# Side-chain changes in a minibinder against a PIN domain-containing protein

The surface covered by the binder lay mainly on the helices of a PIN domain-containing protein from Comamonadaceae and extended into the neighbouring loops. It combined small and aliphatic side chains, suited to nonpolar packing, with histidines and charged residues that offered polar contacts.

Target sequence: MALIDLTLDTNVLLHCCNQIEIRHDSAVEFVTALLASLTNIAIDEGFDIDPAKNRSLIGSEYLSKLVPGTLPSSLISHLALTGRISIYKSSVNAQLAKKLNQLVTNKRDRTFVKVCSNSSGKVMVSHDFRDFSASKRKTLNNIFSIAILEADACTSQL

Starting binder sequence: MRRRRRRRRRRAEMEKEFKKEVKKFLKALKKLRKKNPGNGNFTSPEVRKLFSDFLDDLEEIKEEFEEA

Folding the sequences together gives this model.
Amino acid sequence: MALIDLTLDTNVLLHCCNQIEIRHDSAVEFVTALLASLTNIAIDEGFDIDPAKNRSLIGSEYLSKLVPGTLPSSLISHLALTGRISIYKSSVNAQLAKKLNQLVTNKRDRTFVKVCSNSSGKVMVSHDFRDFSASKRKTLNNIFSIAILEADACTSQL
Amino acid sequence: MRRRRRRRRRRAEMEKEFKKEVKKFLKALKKLRKKNPGNGNFTSPEVRKLFSDFLDDLEEIKEEFEEA
């Protein structure tokens, strides 16, 4: 069964534009495979491709960090225009939020976790190995039922 | 049960066509990167056109299999 949707961390997209990055090739292959699939990306409420209208936290991250006219920016635009963005809440209950604050220090990374935990696919693709170290990925799986994968590991699920 | 089997075949055929397009795109991209190092940043007109054509081809494949 192909993955319904996934939460896509910005660093994977940035690696597509950095040829000296060790994970550059796997990021490009992943993004290309994602385009050539039926899988959606999960974004929080308030998303709009028009930066002036966008209120989404993940949307703001993409719009501020991705260079217009590049593969990653074009990916997001294409998925938005073809109805391939799934919208989810960026909040969890207070008990889970407290645990997440203790485990993941970066507010942006916590937003991605919360959206992923609310998503249908419960899969995040990320190349962040500090906030999402191997042990933290296991703990996040136990607490939030999410899988945090590298791009090459996720490509086969598309 | 027979309808589910036929839909799996059609989806599998579509996915096969997608994989062909992915291989073509990645091969062409590799050539463009060797030709001009700036193509590795996905900002050049050549890469943008290659990507645009790739997206168009994917949508045509999707439409063919959804309407058939």
């Amino acid at each position: 069964m192909a993955l319904i949707d996934l939460t896509l961390d910005t660093n994977v997209l940035l690696h597509c534009c950095n040829q000296i990055e060790i994970r550059h090739d796997s990021a490009v292959e992943f993004v290309t495979a994602l385009l050539a699939s039926l899988t959606n990306i999960a974004i929080d409420e308030g998303f709009d491709i028009d930066p002036a209208k966008n209120r989404s936290l993940i949307g703001s991250e993409y719009l501020s960090k991705l260079v217009p006219g590049t593969l990653p920016s074009s990916l997001i635009s294409h998925l938005a225009l073809t109805g391939r963005i799934s919208i989810y809440k960026s909040s969890v209950n207070a008990q889970l939020a407290k645990k997440l604050n203790q485990l993941v220090t970066n507010k942006r990374d916590r937003t991605f976790v919360k959206v992923c935990s609310n998503s249908s696919g419960k899969v995040m693709v990320s190349h962040d190995f500090r906030d999402f170290s191997a042990s933290k990925r296991k703990t996040l799986n136990n607490i939030f039922s999410i899988a945090i994968l590298e791009a090459d590991a996720c490509t086969s699920q598309l | 049960m027979r309808r589910r089997r036929r839909r799996r075949r059609r989806r599998a055929e579509m996915e096969k066509e997608f994989k062909k397009e992915v291989k073509k795109f990645l091969k062409a991209l590799k050539k463009l990167r060797k030709k001009n190092p700036g193509n590795g940043n996905f900002t050049s007109p050549e890469v943008r056109k290659l990507f645009s054509d790739f997206l168009d081809d994917l949508e045509e494949i999707k439409e063919e299999f959804e309407e058939a």

All structures described here were computed, and every gain or loss in binding was a prediction, not a measurement.

In the starting model, helix 1 of the binder placed M14 against target L38, F18 against target A36 and S37, and V22, F25 and L26 around target T32. Further along, binder R33 formed a hydrogen bond with target H24 and a salt bridge with target D25. From helix 2, F42 reached target V28 and L71. Helix 3 gathered F51, F54, L55 and L58 around target L35, while its R48 and E59 made hydrogen bonds to the backbone of target G69 and to target H78, respectively. Each round altered the best design so far, termed the current lead, and was ranked against it. All changes and helix numbers refer to the binder.

## Round 1: G40N

The change G40N, in helix 2, left the ranking about the same and was not kept. The glycine had only brushed target C16, C17, Q19 and H24, and the asparagine found no consistent partner. Its amide could both donate and accept hydrogen bonds, but apparently added nothing to the interface here.

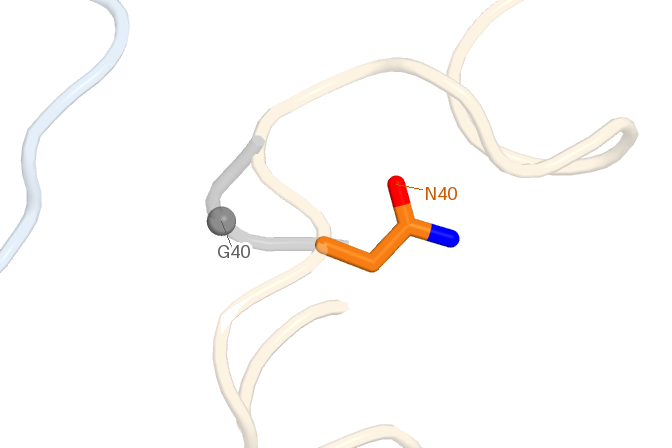
G40N, with the old binder laid onto the new pose, the old residue in gray and the new in orange; target residues, blue in the close-ups, are here too distant to be drawn. Each close-up shows one of several predicted models, with close polar atoms joined by dashes; the text goes by what most predictions agree on, which may be fewer bonds.

## Round 2: L55I

With L55I in helix 3, the design ranked lower, and the leucine stayed. It had rested against both target L35 and H78, whereas isoleucine retained only L35. Binder F18 also lost contact with target S37. Since the two side chains are isomers, the cost probably came from shape, as isoleucine branches closer to the backbone.

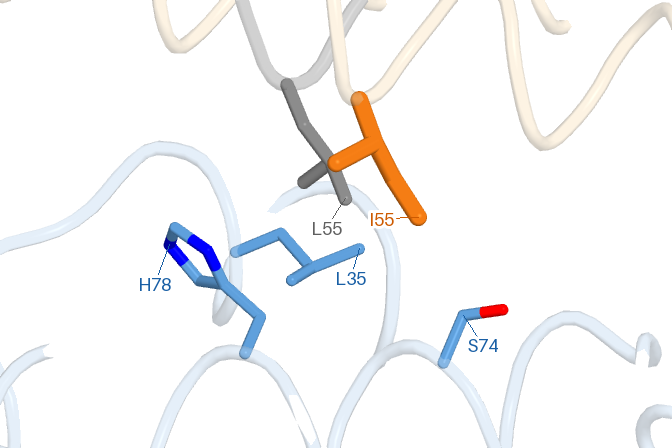
L55I with target L35, S74 and H78.

## Round 3: R11S

R11S, in helix 1, ranked below the current lead and was discarded. Arginine and serine each made only marginal contact with target L38, although the contact between binder F18 and target S37 disappeared. The local contacts did little to explain the result; serine's weaker tendency to form a helix may have contributed.

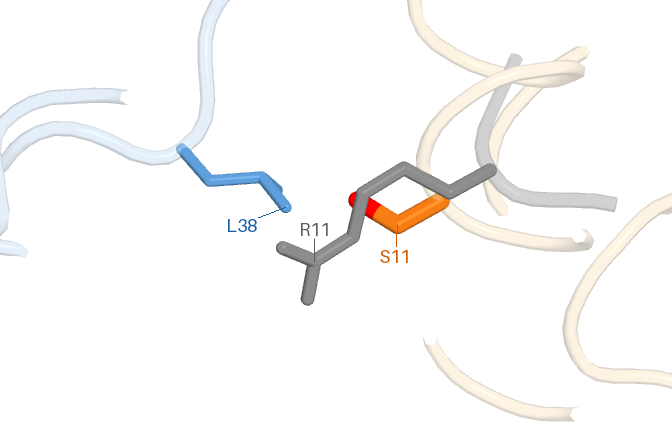
R11S beside target L38.

## Round 4: F25V

The helix 1 change F25V ranked far lower and was rejected. The phenylalanine had lain against target T32, and the valine variant could not be placed reliably on the target. Removing the large ring plausibly left a gap in the packing around T32 or within the binder itself.

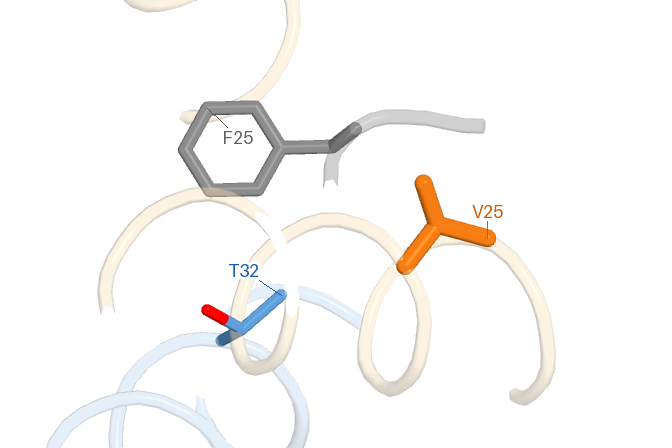
F25V and target T32, with the variant laid onto the earlier design's pose.

## Round 5: N41A

N41A, in helix 2, ranked higher and became the current lead. The asparagine had grazed target C17 and T70, and the alanine was just as peripheral, near target Q19 and T70. Elsewhere, binder R48 lost its hydrogen bond and close contact with target G69. The contacts therefore did not account for the gain. One possibility was that alanine, which favors helices more than asparagine does, steadied helix 2.

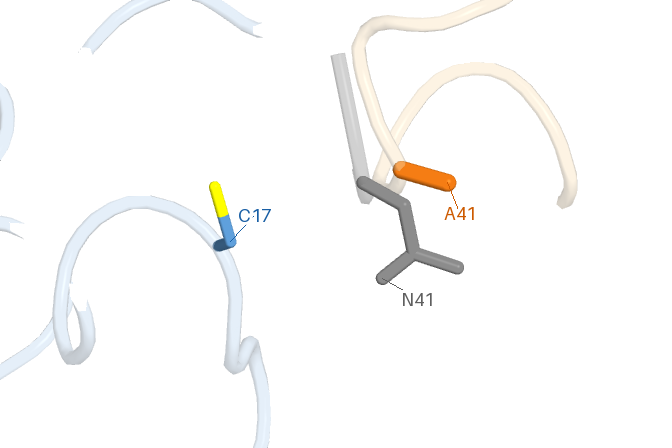
N41A beside target C17.

## Round 6: N39Q

Introducing N39Q into helix 2 lowered the ranking, so the change was dropped. The asparagine had no persistent contact with the target, and glutamine, longer by a methylene group, only just reached target Q19. This left the loss unexplained, though asparagine often stabilizes turns and helix ends in ways that glutamine cannot.

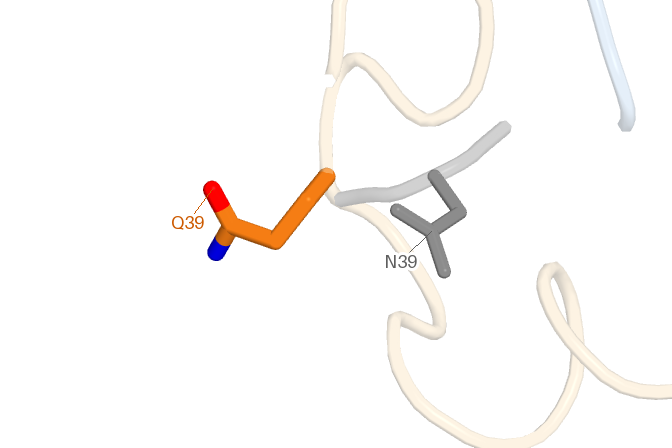
N39Q, with the old binder laid onto the new pose and no target residue near enough to be drawn.

## Round 7: K62R

K62R, in helix 3, ranked about level with the current lead and was not adopted in this round. Like the lysine, the arginine sat near the positive charge of target R84, but it also donated hydrogen bonds to the backbone of target L35 and S37. In addition, the backbone of binder G40 bonded to target Q19, and binder R48 recovered its contacts with target G69. Extra modelled hydrogen bonds thus did not guarantee a higher rank.

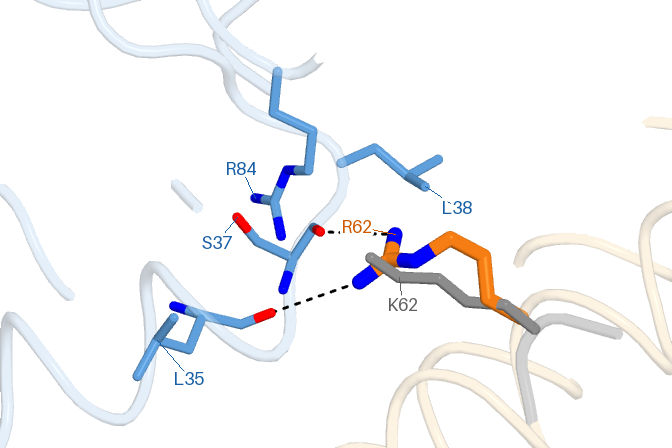
K62R with target L35, S37, L38 and R84.

## Round 8: E59L

The ranking fell sharply with E59L in helix 3, and the glutamate was retained. It had lain against target H78 and formed a hydrogen bond with it, whereas leucine merely skimmed target T82. Binder R33 also lost its hydrogen bond to target H24, and binder K62 was no longer near target R84. The histidine at target position 78 appeared to favor a polar partner, a role that a hydrocarbon side chain could not fill.

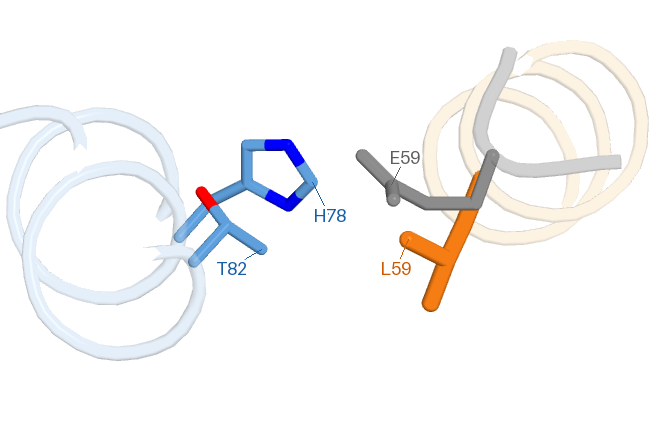
E59L with target H78 and T82.

## Round 9: M14I

A variant carrying M14I in helix 1 ranked much lower and was set aside. Methionine had rested on target L38, while isoleucine made no lasting contact with the target. Both are hydrophobic, which suggested that methionine's length and flexibility were what allowed it to reach this loop residue.

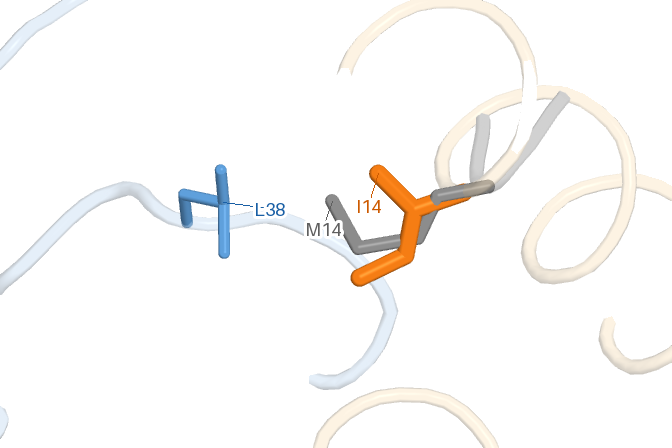
M14I beside target L38.

## Round 10: L55V

L55V, in helix 3, ranked far below the current lead and was not kept. Valine preserved the contact with target H78 but lost target L35, and renewed contact between binder R48 and target G69 did not compensate. Isoleucine and valine had each held only one of leucine's partners. The position seemed to need a side chain able to span both, and branching next to the backbone may also have strained the helix.

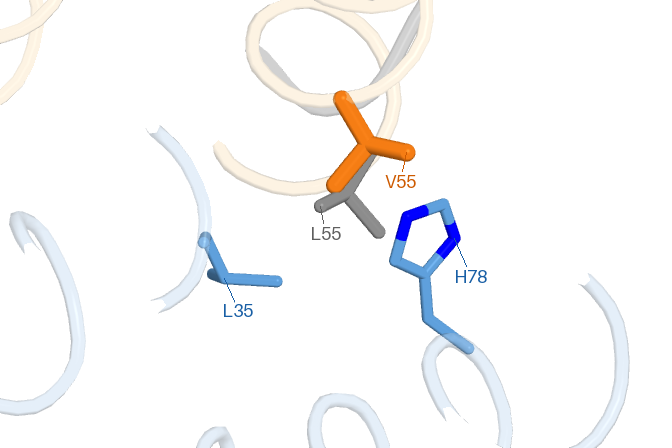
L55V with target L35 and H78.

## Round 11: R33E

The charge reversal R33E, in helix 1, made no appreciable difference to the ranking, and the arginine stayed. Glutamate kept a hydrogen bond to target H24, shifted its packing from H24 to target Q19, and brought a negative charge close to target D25. Meanwhile, binder K30 formed a salt bridge with D25, and binder F42 met target C17. These new contacts may have offset the repulsion.

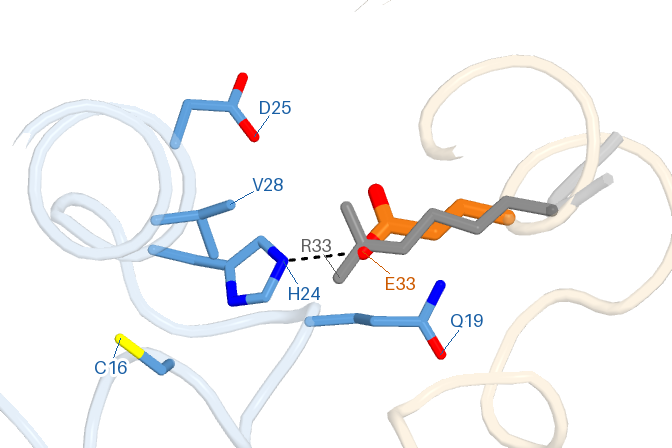
R33E with target C16, Q19, H24, D25 and V28.

## Round 12: V22I

V22I, in helix 1, produced a large drop in rank and was rejected. The valine had sat against target T32, but no dependable arrangement of the complex emerged with isoleucine. Such a response to one added carbon suggested a tightly enclosed position, although the uncertain model could not establish a clash.

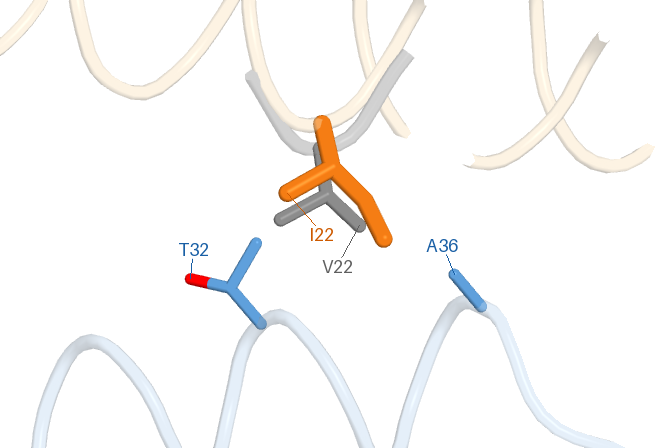
V22I with target T32 and A36.

## Round 13: R48E

The design with R48E in helix 3 ranked lower and went no further. In the current lead the arginine made only glancing contact with target P68 and G69, and the glutamate did likewise with G69. The clearer difference lay further along the helix, where binder E59 lost both its hydrogen bond and its packing with target H78. The charge reversal may therefore have acted indirectly, by shifting helix 3.

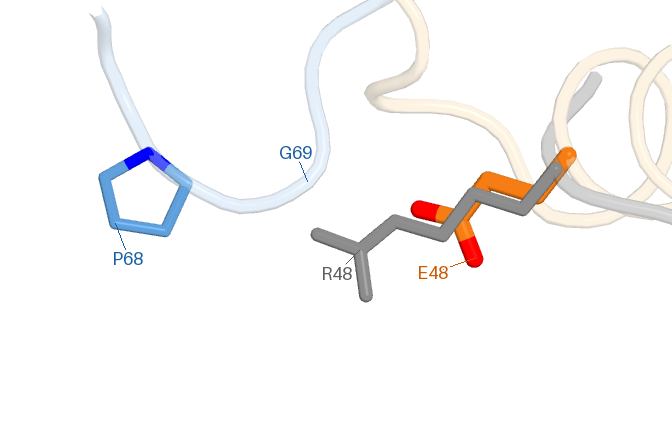
R48E with target P68 and G69.

## Round 14: F51L

F51L, in helix 3, raised the ranking and joined N41A in the current lead. The phenylalanine had contacted target L35, L71 and S74, of which leucine kept L71 and S74. Binder F42 also parted from target L71. Since contacts were lost, they offered no direct explanation. The smaller, more flexible side chain may have let helix 3 settle more comfortably while still presenting a nonpolar surface.

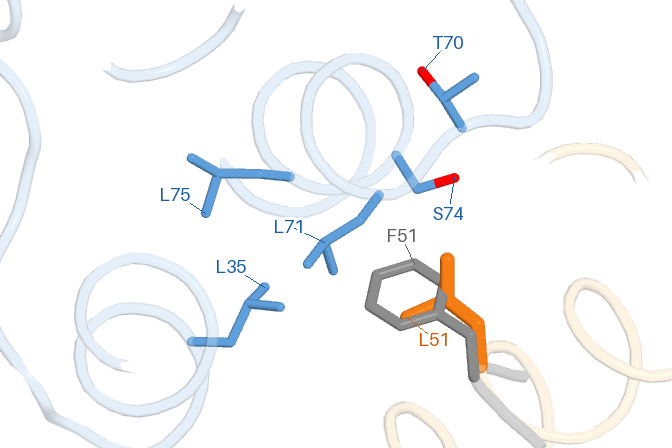
F51L with target L35, T70, L71, S74 and L75.

## Round 15: F42L

After F42L in helix 2, the ranking was essentially unchanged, and the phenylalanine remained. By this stage its ring lay against target Q19 and H24, whereas leucine made only faint contact with target C16, G69 and T70. The ring's partners had varied between models, which, together with the neutral result, suggested that it was not a fixed anchor.

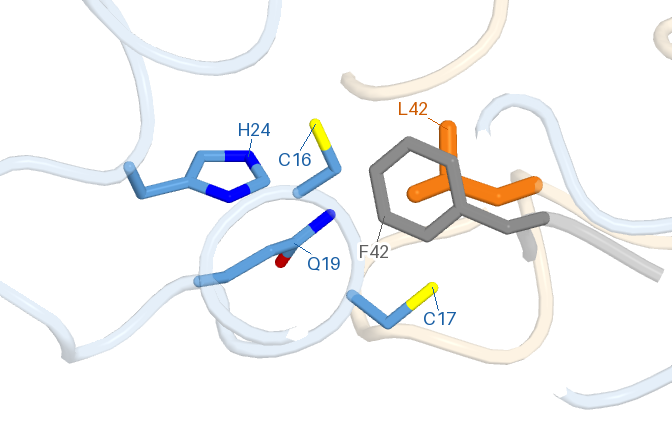
F42L with target C16, C17, Q19 and H24.

## Round 16: K62R

K62R in helix 3, now made in a design containing F51L, ranked higher and was carried forward. The arginine remained close to the like charge of target R84, as the lysine had been, and the backbone hydrogen bonds of round 7 were not seen. The only new contact was between binder R11 and target L38, so any benefit may have been indirect. The same change had been neutral before F51L, suggesting that its effect depended on the rest of the binder.

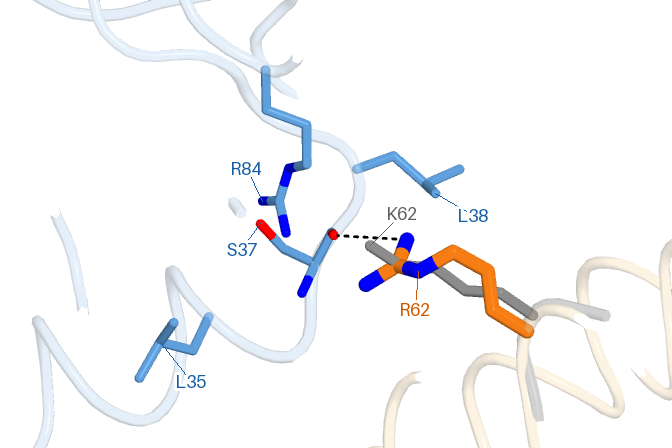
K62R with target L35, S37, L38 and R84.

## Round 17: L26Y

The change L26Y, in helix 1, ranked far lower and was discarded. Leucine had covered target E29 and T32; tyrosine kept E29 but exchanged T32 for target V28. The longer, rigid ring probably could not occupy leucine's place beside the threonine, and contact a helical turn away was evidently no substitute.

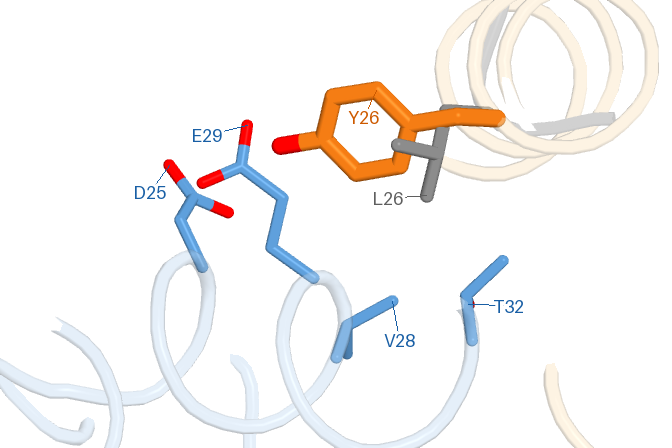
L26Y with target D25, V28, E29 and T32.

## Round 18: P37L

With P37L, in the loop after helix 1, the design ranked much lower, and the proline was kept. The backbone at this position had formed a hydrogen bond with target Q19, which dwindled to a slight contact with leucine. Proline restricts backbone rotation and may have held the loop in a shape that presented its carbonyl to the glutamine.

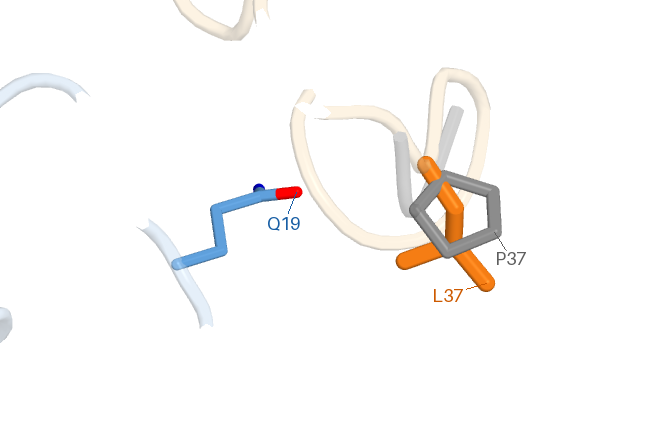
P37L beside target Q19.

## Round 19: V22F

V22F, in helix 1, fell far below the current lead and was not retained. Whereas valine had fitted against target T32, the phenylalanine variant had no well-defined position on the target. Both larger side chains tried here had the same effect, consistent with there being little spare room.

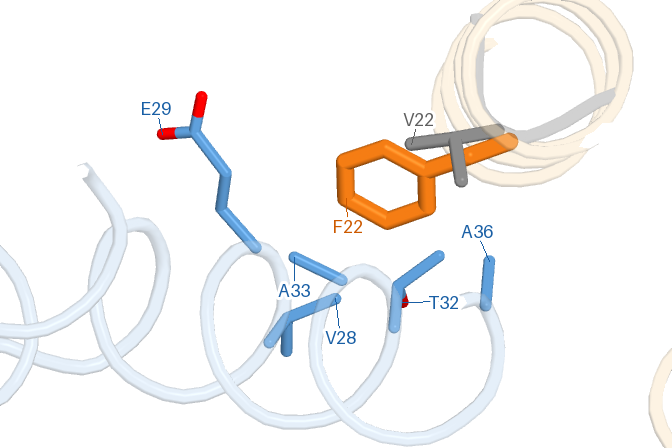
V22F with target V28, E29, T32, A33 and A36, the variant laid onto the earlier design's pose.

## The final design and the preferences of the target

The best design overall combined N41A, F51L and K62R. It ranked far higher than the starting binder, and its interface was predicted with confidence.

Final binder sequence: MRRRRRRRRRRAEMEKEFKKEVKKFLKALKKLRKKNPGNGAFTSPEVRKLLSDFLDDLEEIREEFEEA

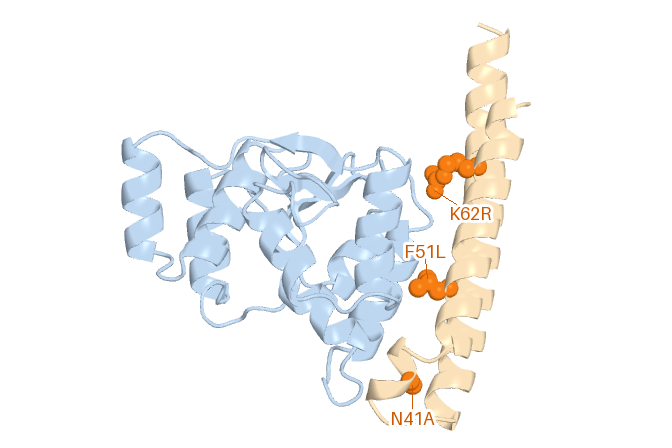
The final complex, with the target in pale blue, the binder in pale orange and the side chains that differ from the start as orange spheres.

The predictions favored a closely fitted nonpolar face, with binder V22, F25, L26 and F54 around target T32, and binder F54, L55 and L58 around target L35. Binder F18 and L58 covered target A36, though neither they nor F54 were varied. Shape appeared to matter as much as hydrophobicity. The preferred binder residues were a compact valine at 22, a large ring at 25, leucines at 26 and 55, a long methionine at 14 to reach target L38, and leucine over phenylalanine at 51, against target L71 and S74.

Around this face, the predictions favored a hydrogen-bonding glutamate at binder position 59 for target H78, and proline at 37 in the loop meeting target Q19. Alanine was preferred at 41, asparagine at 39, and arginine at 11, at 48 and, once L51 was present, at 62. Binder positions 33 and 42 each tolerated the one alternative tried. The changes most strongly disfavored were added bulk at 22 or 26, shorter beta-branched side chains at 14, 25 or 55, and leucine in place of the loop proline or the glutamate facing target H78.